Mutational analysis of an antibody Fv against a Nakamurella ABM domain-containing protein

The target was an ABM domain-containing protein from Nakamurella, with the sequence: MTGSGPRDVTYRRWRLRPGVPAEAVRDLLRARIAPHYRTLDPAVELDLEQLQDAAAVLAIARWPDRTSYDRATQGPAYQAWLEAYRPILDEWDRLVEFETEWFTRGLL

The starting binder was an antibody Fv: VH: EVQLVESGGGLVQPGGSLRLSCAASGFTFSKYYMTWVRQAPGKGLEWVSVITKRGTTYYADSVKGRFTISRHNSKNTLFLQMNSLRAEDTAVYYCAREDSGILIAVWGQGTTVTVSS VL: DIQMTQSPSSLSASVGDRVTITCRASQSIYSFLNWYQQKPGKAPKLLIFAASSLQTGAPSRFSGSGSGTDFTLTISSLQPEDFATYYCQQSLRSDSLTFGQGTKLEIK

The site comprised two helical stretches, one bearing A24 and D27 and the other running from R86 to L95, beside a loop spanning R17 to P21. Numbering is sequential along each chain; binder residues carry the prefix VH or VL, and unprefixed residues belong to the target. Initially, VH mainly engaged D90, D93 and R94, while VL lay against the D27 helix and reached E91 and L95. Structures and outcomes alike came from computed predictions of the interface, with no affinity measured. Each step was compared with the baseline, the best design up to that point.

1. The first step combined VL S53->M and VL S94->L. VL S53, in CDR-L2, had no stable contact, whereas VL S94, in CDR-L3, hydrogen-bonded to E91 and the P87 backbone. In this variant, predicted recognition of the target was better, and both mutations were carried forward. The leucine gave up the hydroxyl's bonds but kept a backbone bond to E91 and packed against D90, E91 and R94, while the VL S91 backbone gained a bond to R94. Since the methionine found no steady partner, covering the aliphatic parts of these charged residues seemed the likelier benefit, although neither mutation was tested alone.

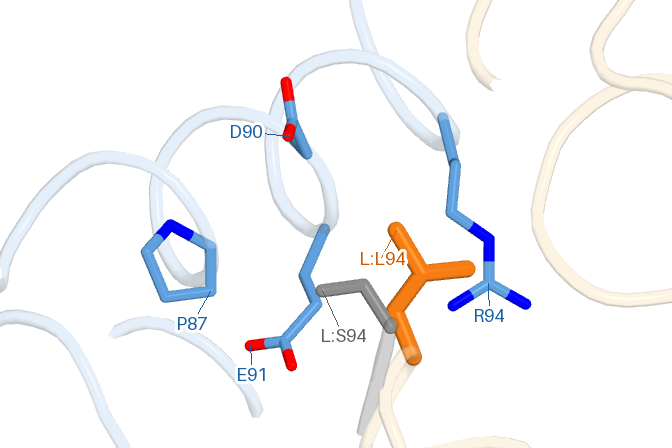
VL S94->L beside P87, D90, E91 and R94, with the old side chain gray, the new one orange and target residues blue. Here and below, any dashes link polar atoms that lie close in one sampled model; only those that persist from model to model count as bonds in the text.

2. VH R54->K was paired with VH G101->T. The CDR-H2 arginine formed a salt bridge with D90, and the CDR-H3 glycine hydrogen-bonded to R94 through its backbone. The variant was predicted to be affinity-lowering and was discarded. The lysine held no lasting contact, and the threonine lay against G19 and V20 instead of bonding to R94. Either lysine's shorter reach or the loss of glycine's backbone freedom could have been responsible.

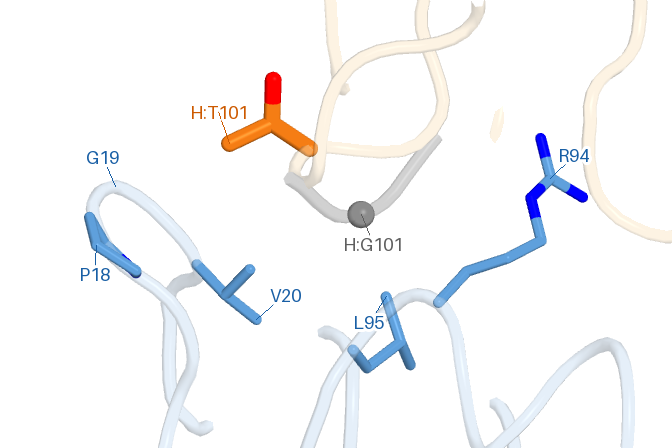
VH G101->T with P18, G19, V20, R94 and L95.

3. VL F32->V and VL A50->F were introduced together. VL F32, in CDR-L1, rested on A24, D27, L28 and L95, while VL A50, in CDR-L2, only grazed P21. Modelled binding deteriorated sharply, and the baseline stood. The complex could not be placed reliably, so no new contacts could be read. Valine may have left the hydrophobic patch underfilled, or the new phenylalanine may have crowded the target loop.

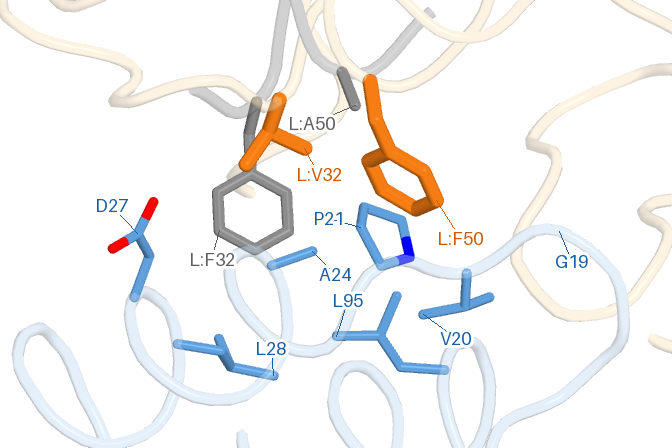
VL F32->V and VL A50->F with G19 to P21, A24, D27, L28 and L95.

4. VL F32->N and VL L94->M replaced the ring on that hydrophobic patch and the leucine lying across D90, E91 and R94. The computed call was far worse, and neither was kept. Again no dependable pose emerged. A small polar amide would be a poor match for A24, L28 and L95, although a cost from the more flexible methionine could not be excluded.

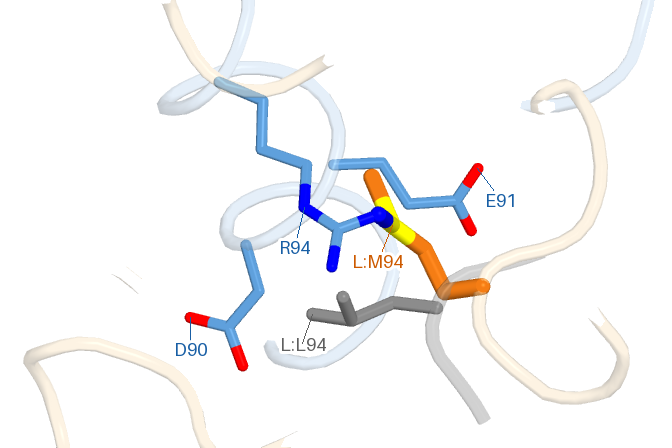
VL L94->M beside D90, E91 and R94.

5. VH Y33->H altered a CDR-H1 tyrosine that hydrogen-bonded to D93 and the D90 backbone and leaned on R94. Predicted recognition was much poorer, so the tyrosine stayed. The binder's placement became too uncertain to assign contacts. In this background, the shorter histidine probably could not reproduce the bonds made by the tyrosine hydroxyl.

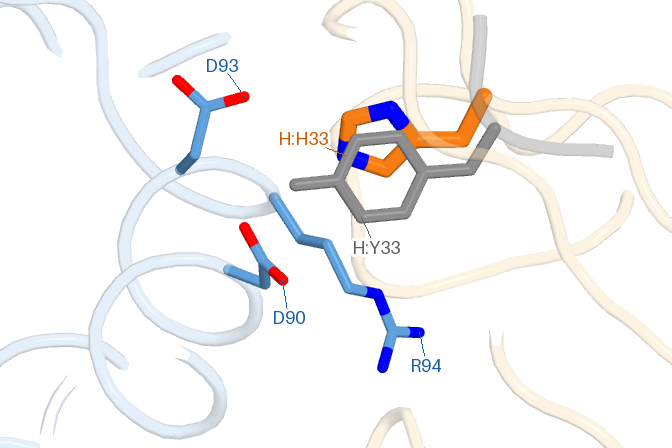
VH Y33->H with D90, D93 and R94.

6. VH S100->K changed a CDR-H3 serine that sat against R17. The mutation was computed to be affinity-lowering and was not adopted. The lysine only brushed R17, D93 and R94, and neighbouring VH G101 lost its backbone bonds to R94. A long cationic side chain near two arginines may have displaced this part of CDR-H3.

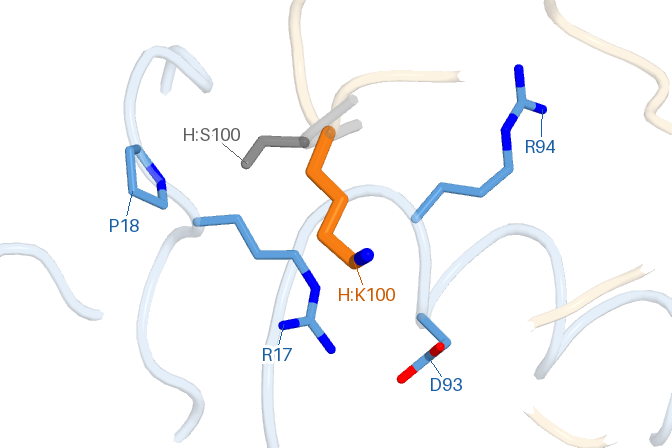
VH S100->K with R17, P18, D93 and R94.

7. VH F29->I exchanged a CDR-H1 residue that had no regular contact with the target. Predicted binding persisted essentially unchanged, and the baseline was retained. The isoleucine likewise stayed out of the interface, suggesting that either hydrophobic side chain could support the loop.

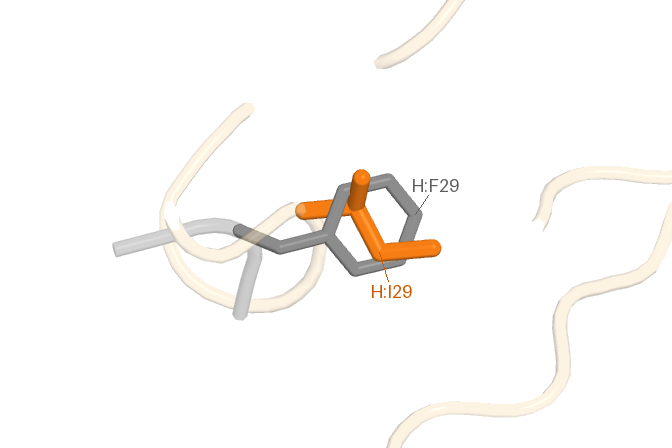
VH F29->I, with no target residue near enough to be drawn.

8. VL R93->N removed a CDR-L3 arginine that packed against target R32 despite their shared charge. The prediction was far worse, and the arginine was kept. The asparagine made only glancing contact with E91 and R94, and the binder shifted. New hydrogen bonds joined VH T56 to D90 and VL Y30 to D27, but the main-chain bond between VH G101 and R94 disappeared, as did packing on P87 and A31. The long arginine may have steadied the pose enough to outweigh the repulsion.

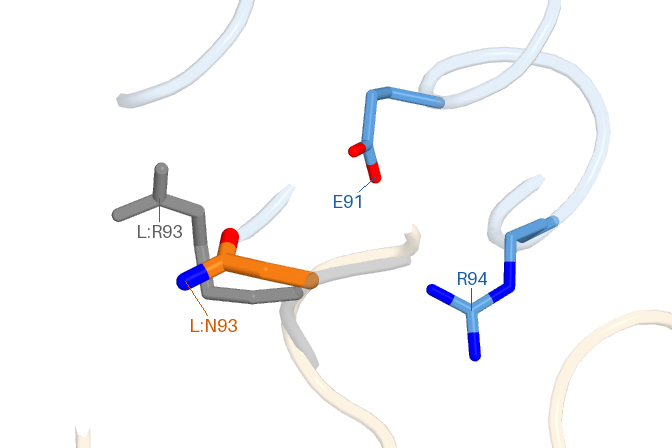
VL R93->N near E91 and R94, with the old binder superimposed on the new pose.

9. VH Y33->H and VH S100->K were next applied together, replacing the tyrosine that engaged D90, D93 and R94 and the serine that touched R17. In the double variant, predicted recognition was better, and it became the baseline. The histidine packed against D90, the lysine skimmed R17, and the pose moved. VH T52 gained a hydrogen bond to D90, VH K53 packed against D93 and the VH R54 backbone bonded to R86, while VH Y58 lost its packing on P87 and its bond to D90. VH K53 also escaped the like charge of R17. Each mutation had been harmful alone, so the gain apparently depended on the pair favoring a different arrangement, with CDR-H2 better seated on the acidic helix.

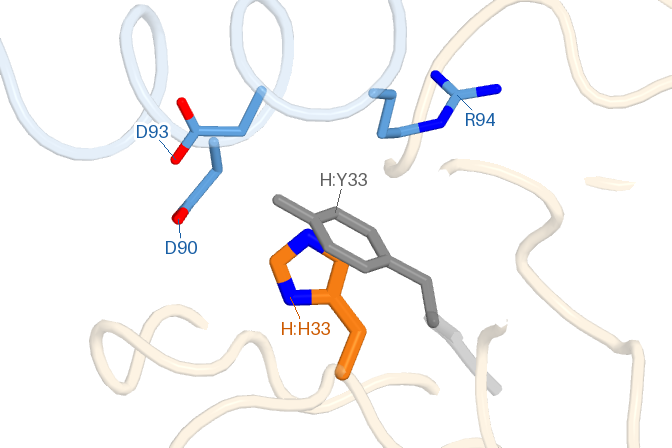
VH Y33->H beside D90, D93 and R94.

10. VL I29->V shortened a CDR-L1 residue with no persistent target partner. The computed call was no appreciable difference, and the isoleucine remained. Valine had no steady contact either, and so conservative a change presumably left the neighbouring aromatic residues in position.

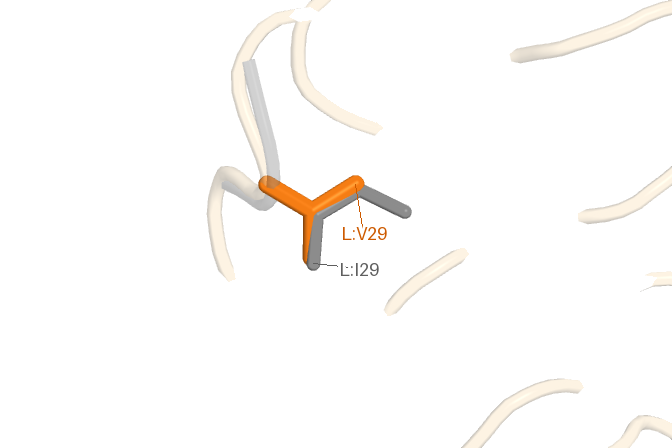
VL I29->V, with no target residue within drawing range.

11. VH H33->N replaced the histidine now resting on D90. Modelled recognition was poorer, and the histidine was retained. The asparagine left D90 and scarcely reached R94. Elsewhere, VH T56 bonded to D90, and R94 gained a salt bridge with VH E98 and a bond from the VH G101 backbone. These additions did not compensate, which suggested that ring packing on D90 mattered in this pose.

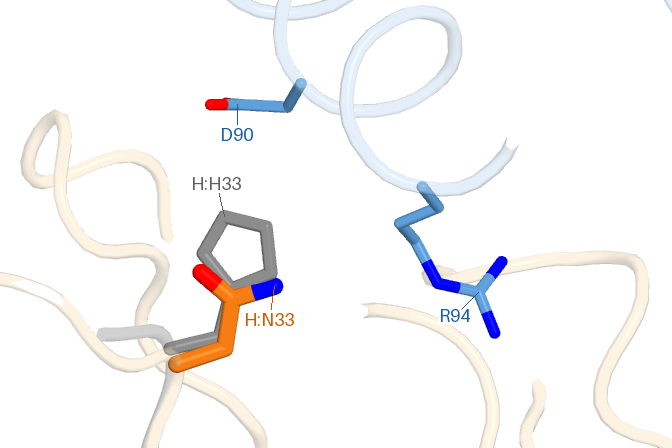
VH H33->N with D90 and R94.

12. VL A50->I enlarged an alanine that by now lay against G19. The variant was predicted to be strongly affinity-lowering and was rejected. Isoleucine still touched G19, but VL S31 lost its bond to the G19 backbone, VL M53 came off P18, and VH K53 no longer packed against D93. Glycine allows a very close approach, and the branched side chain probably wedged the surfaces apart.

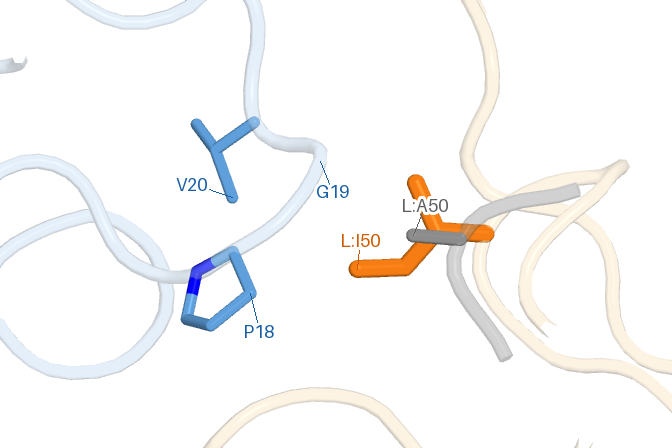
VL A50->I beside P18, G19 and V20.

13. VL Y30->I and VL F32->W changed both aromatic residues of CDR-L1. The tyrosine covered P21 and A24 and hydrogen-bonded to D27, while the phenylalanine now contacted V20, A24 and L95. Expected binding deteriorated severely, leaving the baseline in place. The model settled on no trustworthy arrangement. Isoleucine lacked the hydroxyl for D27, and tryptophan may have been too large for the patch, but the two effects could not be separated.

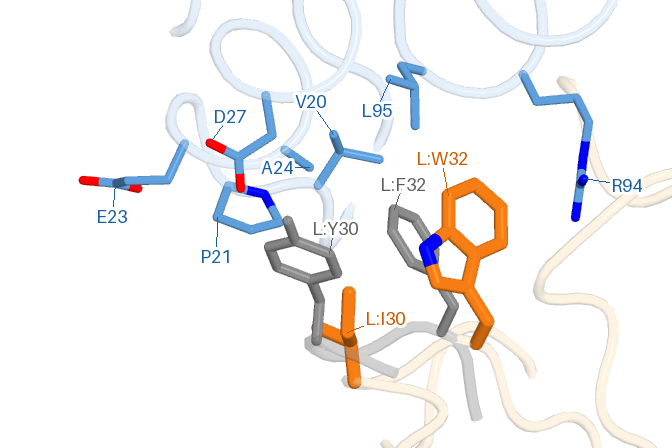
VL Y30->I and VL F32->W with V20, P21, E23, A24, D27, R94 and L95.

14. VL S91->G was combined with VL L94->Y. The serine bonded to R94 through its backbone, and the leucine covered D90, E91 and R94 with a backbone bond to E91. The prediction was far worse, and both were dropped. Those contacts survived, and the tyrosine even added a bond to the D90 backbone, yet VH H33, VH K53 and VH R54 lost packing on D90, D93 and L89, respectively. The bulkier ring may have pushed VH off the helix, or the glycine may have loosened CDR-L3.

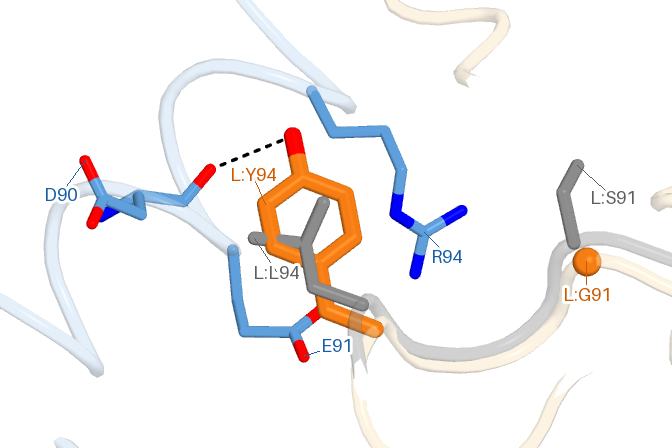
VL S91->G and VL L94->Y with D90, E91 and R94.

15. VH L103->P changed a CDR-H3 leucine that made no sustained contact with the target. Predicted recognition was better, and the proline entered the baseline. It touched R94 only lightly, so the contacts did not explain the gain. Proline restricts the backbone and may have held the loop in a suitable shape.

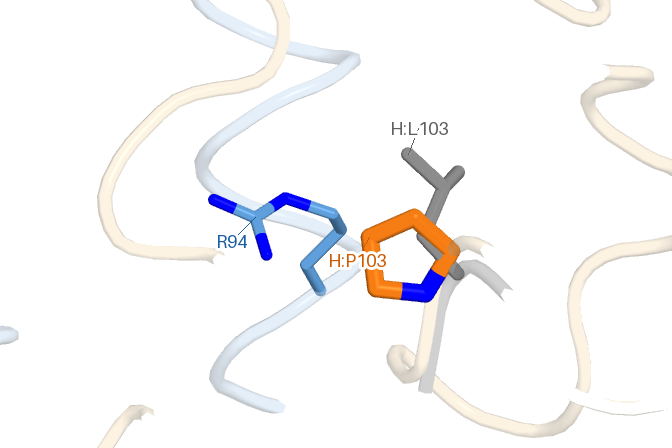
VH L103->P near R94.

16. VL S31->R and VL A50->L altered two residues facing G19, the serine bonding to its backbone and the alanine packing against it. The variant was computed to be affinity-lowering and was set aside. Arginine and leucine preserved those interactions but added none, leaving no clear explanation in the contacts. Extra bulk beside the loop was a plausible cause, consistent with the earlier enlargements of VL A50.

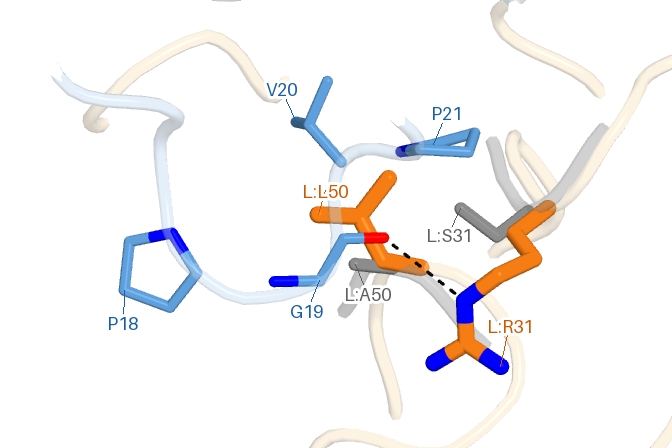
VL S31->R and VL A50->L with P18, G19, V20 and P21.

The best design was the baseline established in step 15, carrying VH Y33->H, VH S100->K, VH L103->P, VL S53->M and VL S94->L. It was predicted to bind far better than the starting Fv, with a confidently modelled interface. Its sequence was: VH: EVQLVESGGGLVQPGGSLRLSCAASGFTFSKYHMTWVRQAPGKGLEWVSVITKRGTTYYADSVKGRFTISRHNSKNTLFLQMNSLRAEDTAVYYCAREDKGIPIAVWGQGTTVTVSS VL: DIQMTQSPSSLSASVGDRVTITCRASQSIYSFLNWYQQKPGKAPKLLIFAASMLQTGAPSRFSGSGSGTDFTLTISSLQPEDFATYYCQQSLRLDSLTFGQGTKLEIK

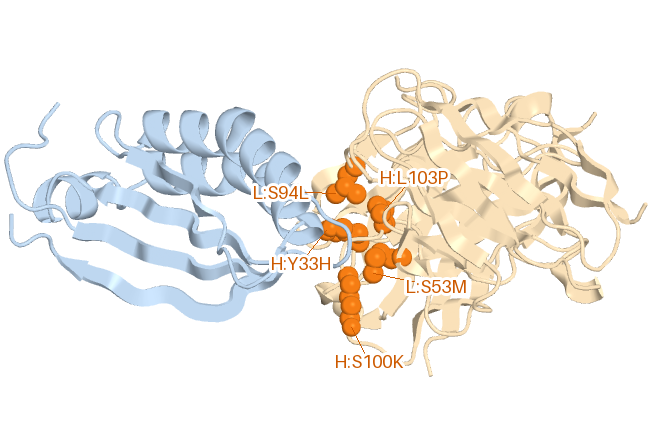
The final complex, with the target pale blue, the binder pale orange and side chains differing from the start as orange spheres.

Overall, the predictions favored a binder that met the R86 to L95 helix with complementary charge and close packing. Basic VH K53 and VH R54 formed salt bridges with D93, the arginine also reaching D90, which further took a hydrogen bond from VH T52 and packing from the VH H33 ring. That histidine was favored only alongside VH K100. A medium-sized aliphatic residue, VL L94, covered D90, E91 and R94, while the backbones of VL S91 and VL L92 bonded to R94. Proline at VH 103 and arginine at VL 93 were preferred despite having no prominent final contacts.

Across the rest of the site, the predictions favored a tyrosine at VL 30 to cover P21, E23 and A24 and bond to D27, and a phenylalanine at VL 32 against V20, A24 and L95. Small residues, VL S31 and VL A50, suited the close approach to G19, with flexible VL M53 lying over P18 and G19. They disfavored every variant that replaced VL F32 or enlarged VL A50, as well as asparagine at VH 33 or VL 93, and added hydrogen bonds did not rescue those variants that gave up important packing elsewhere.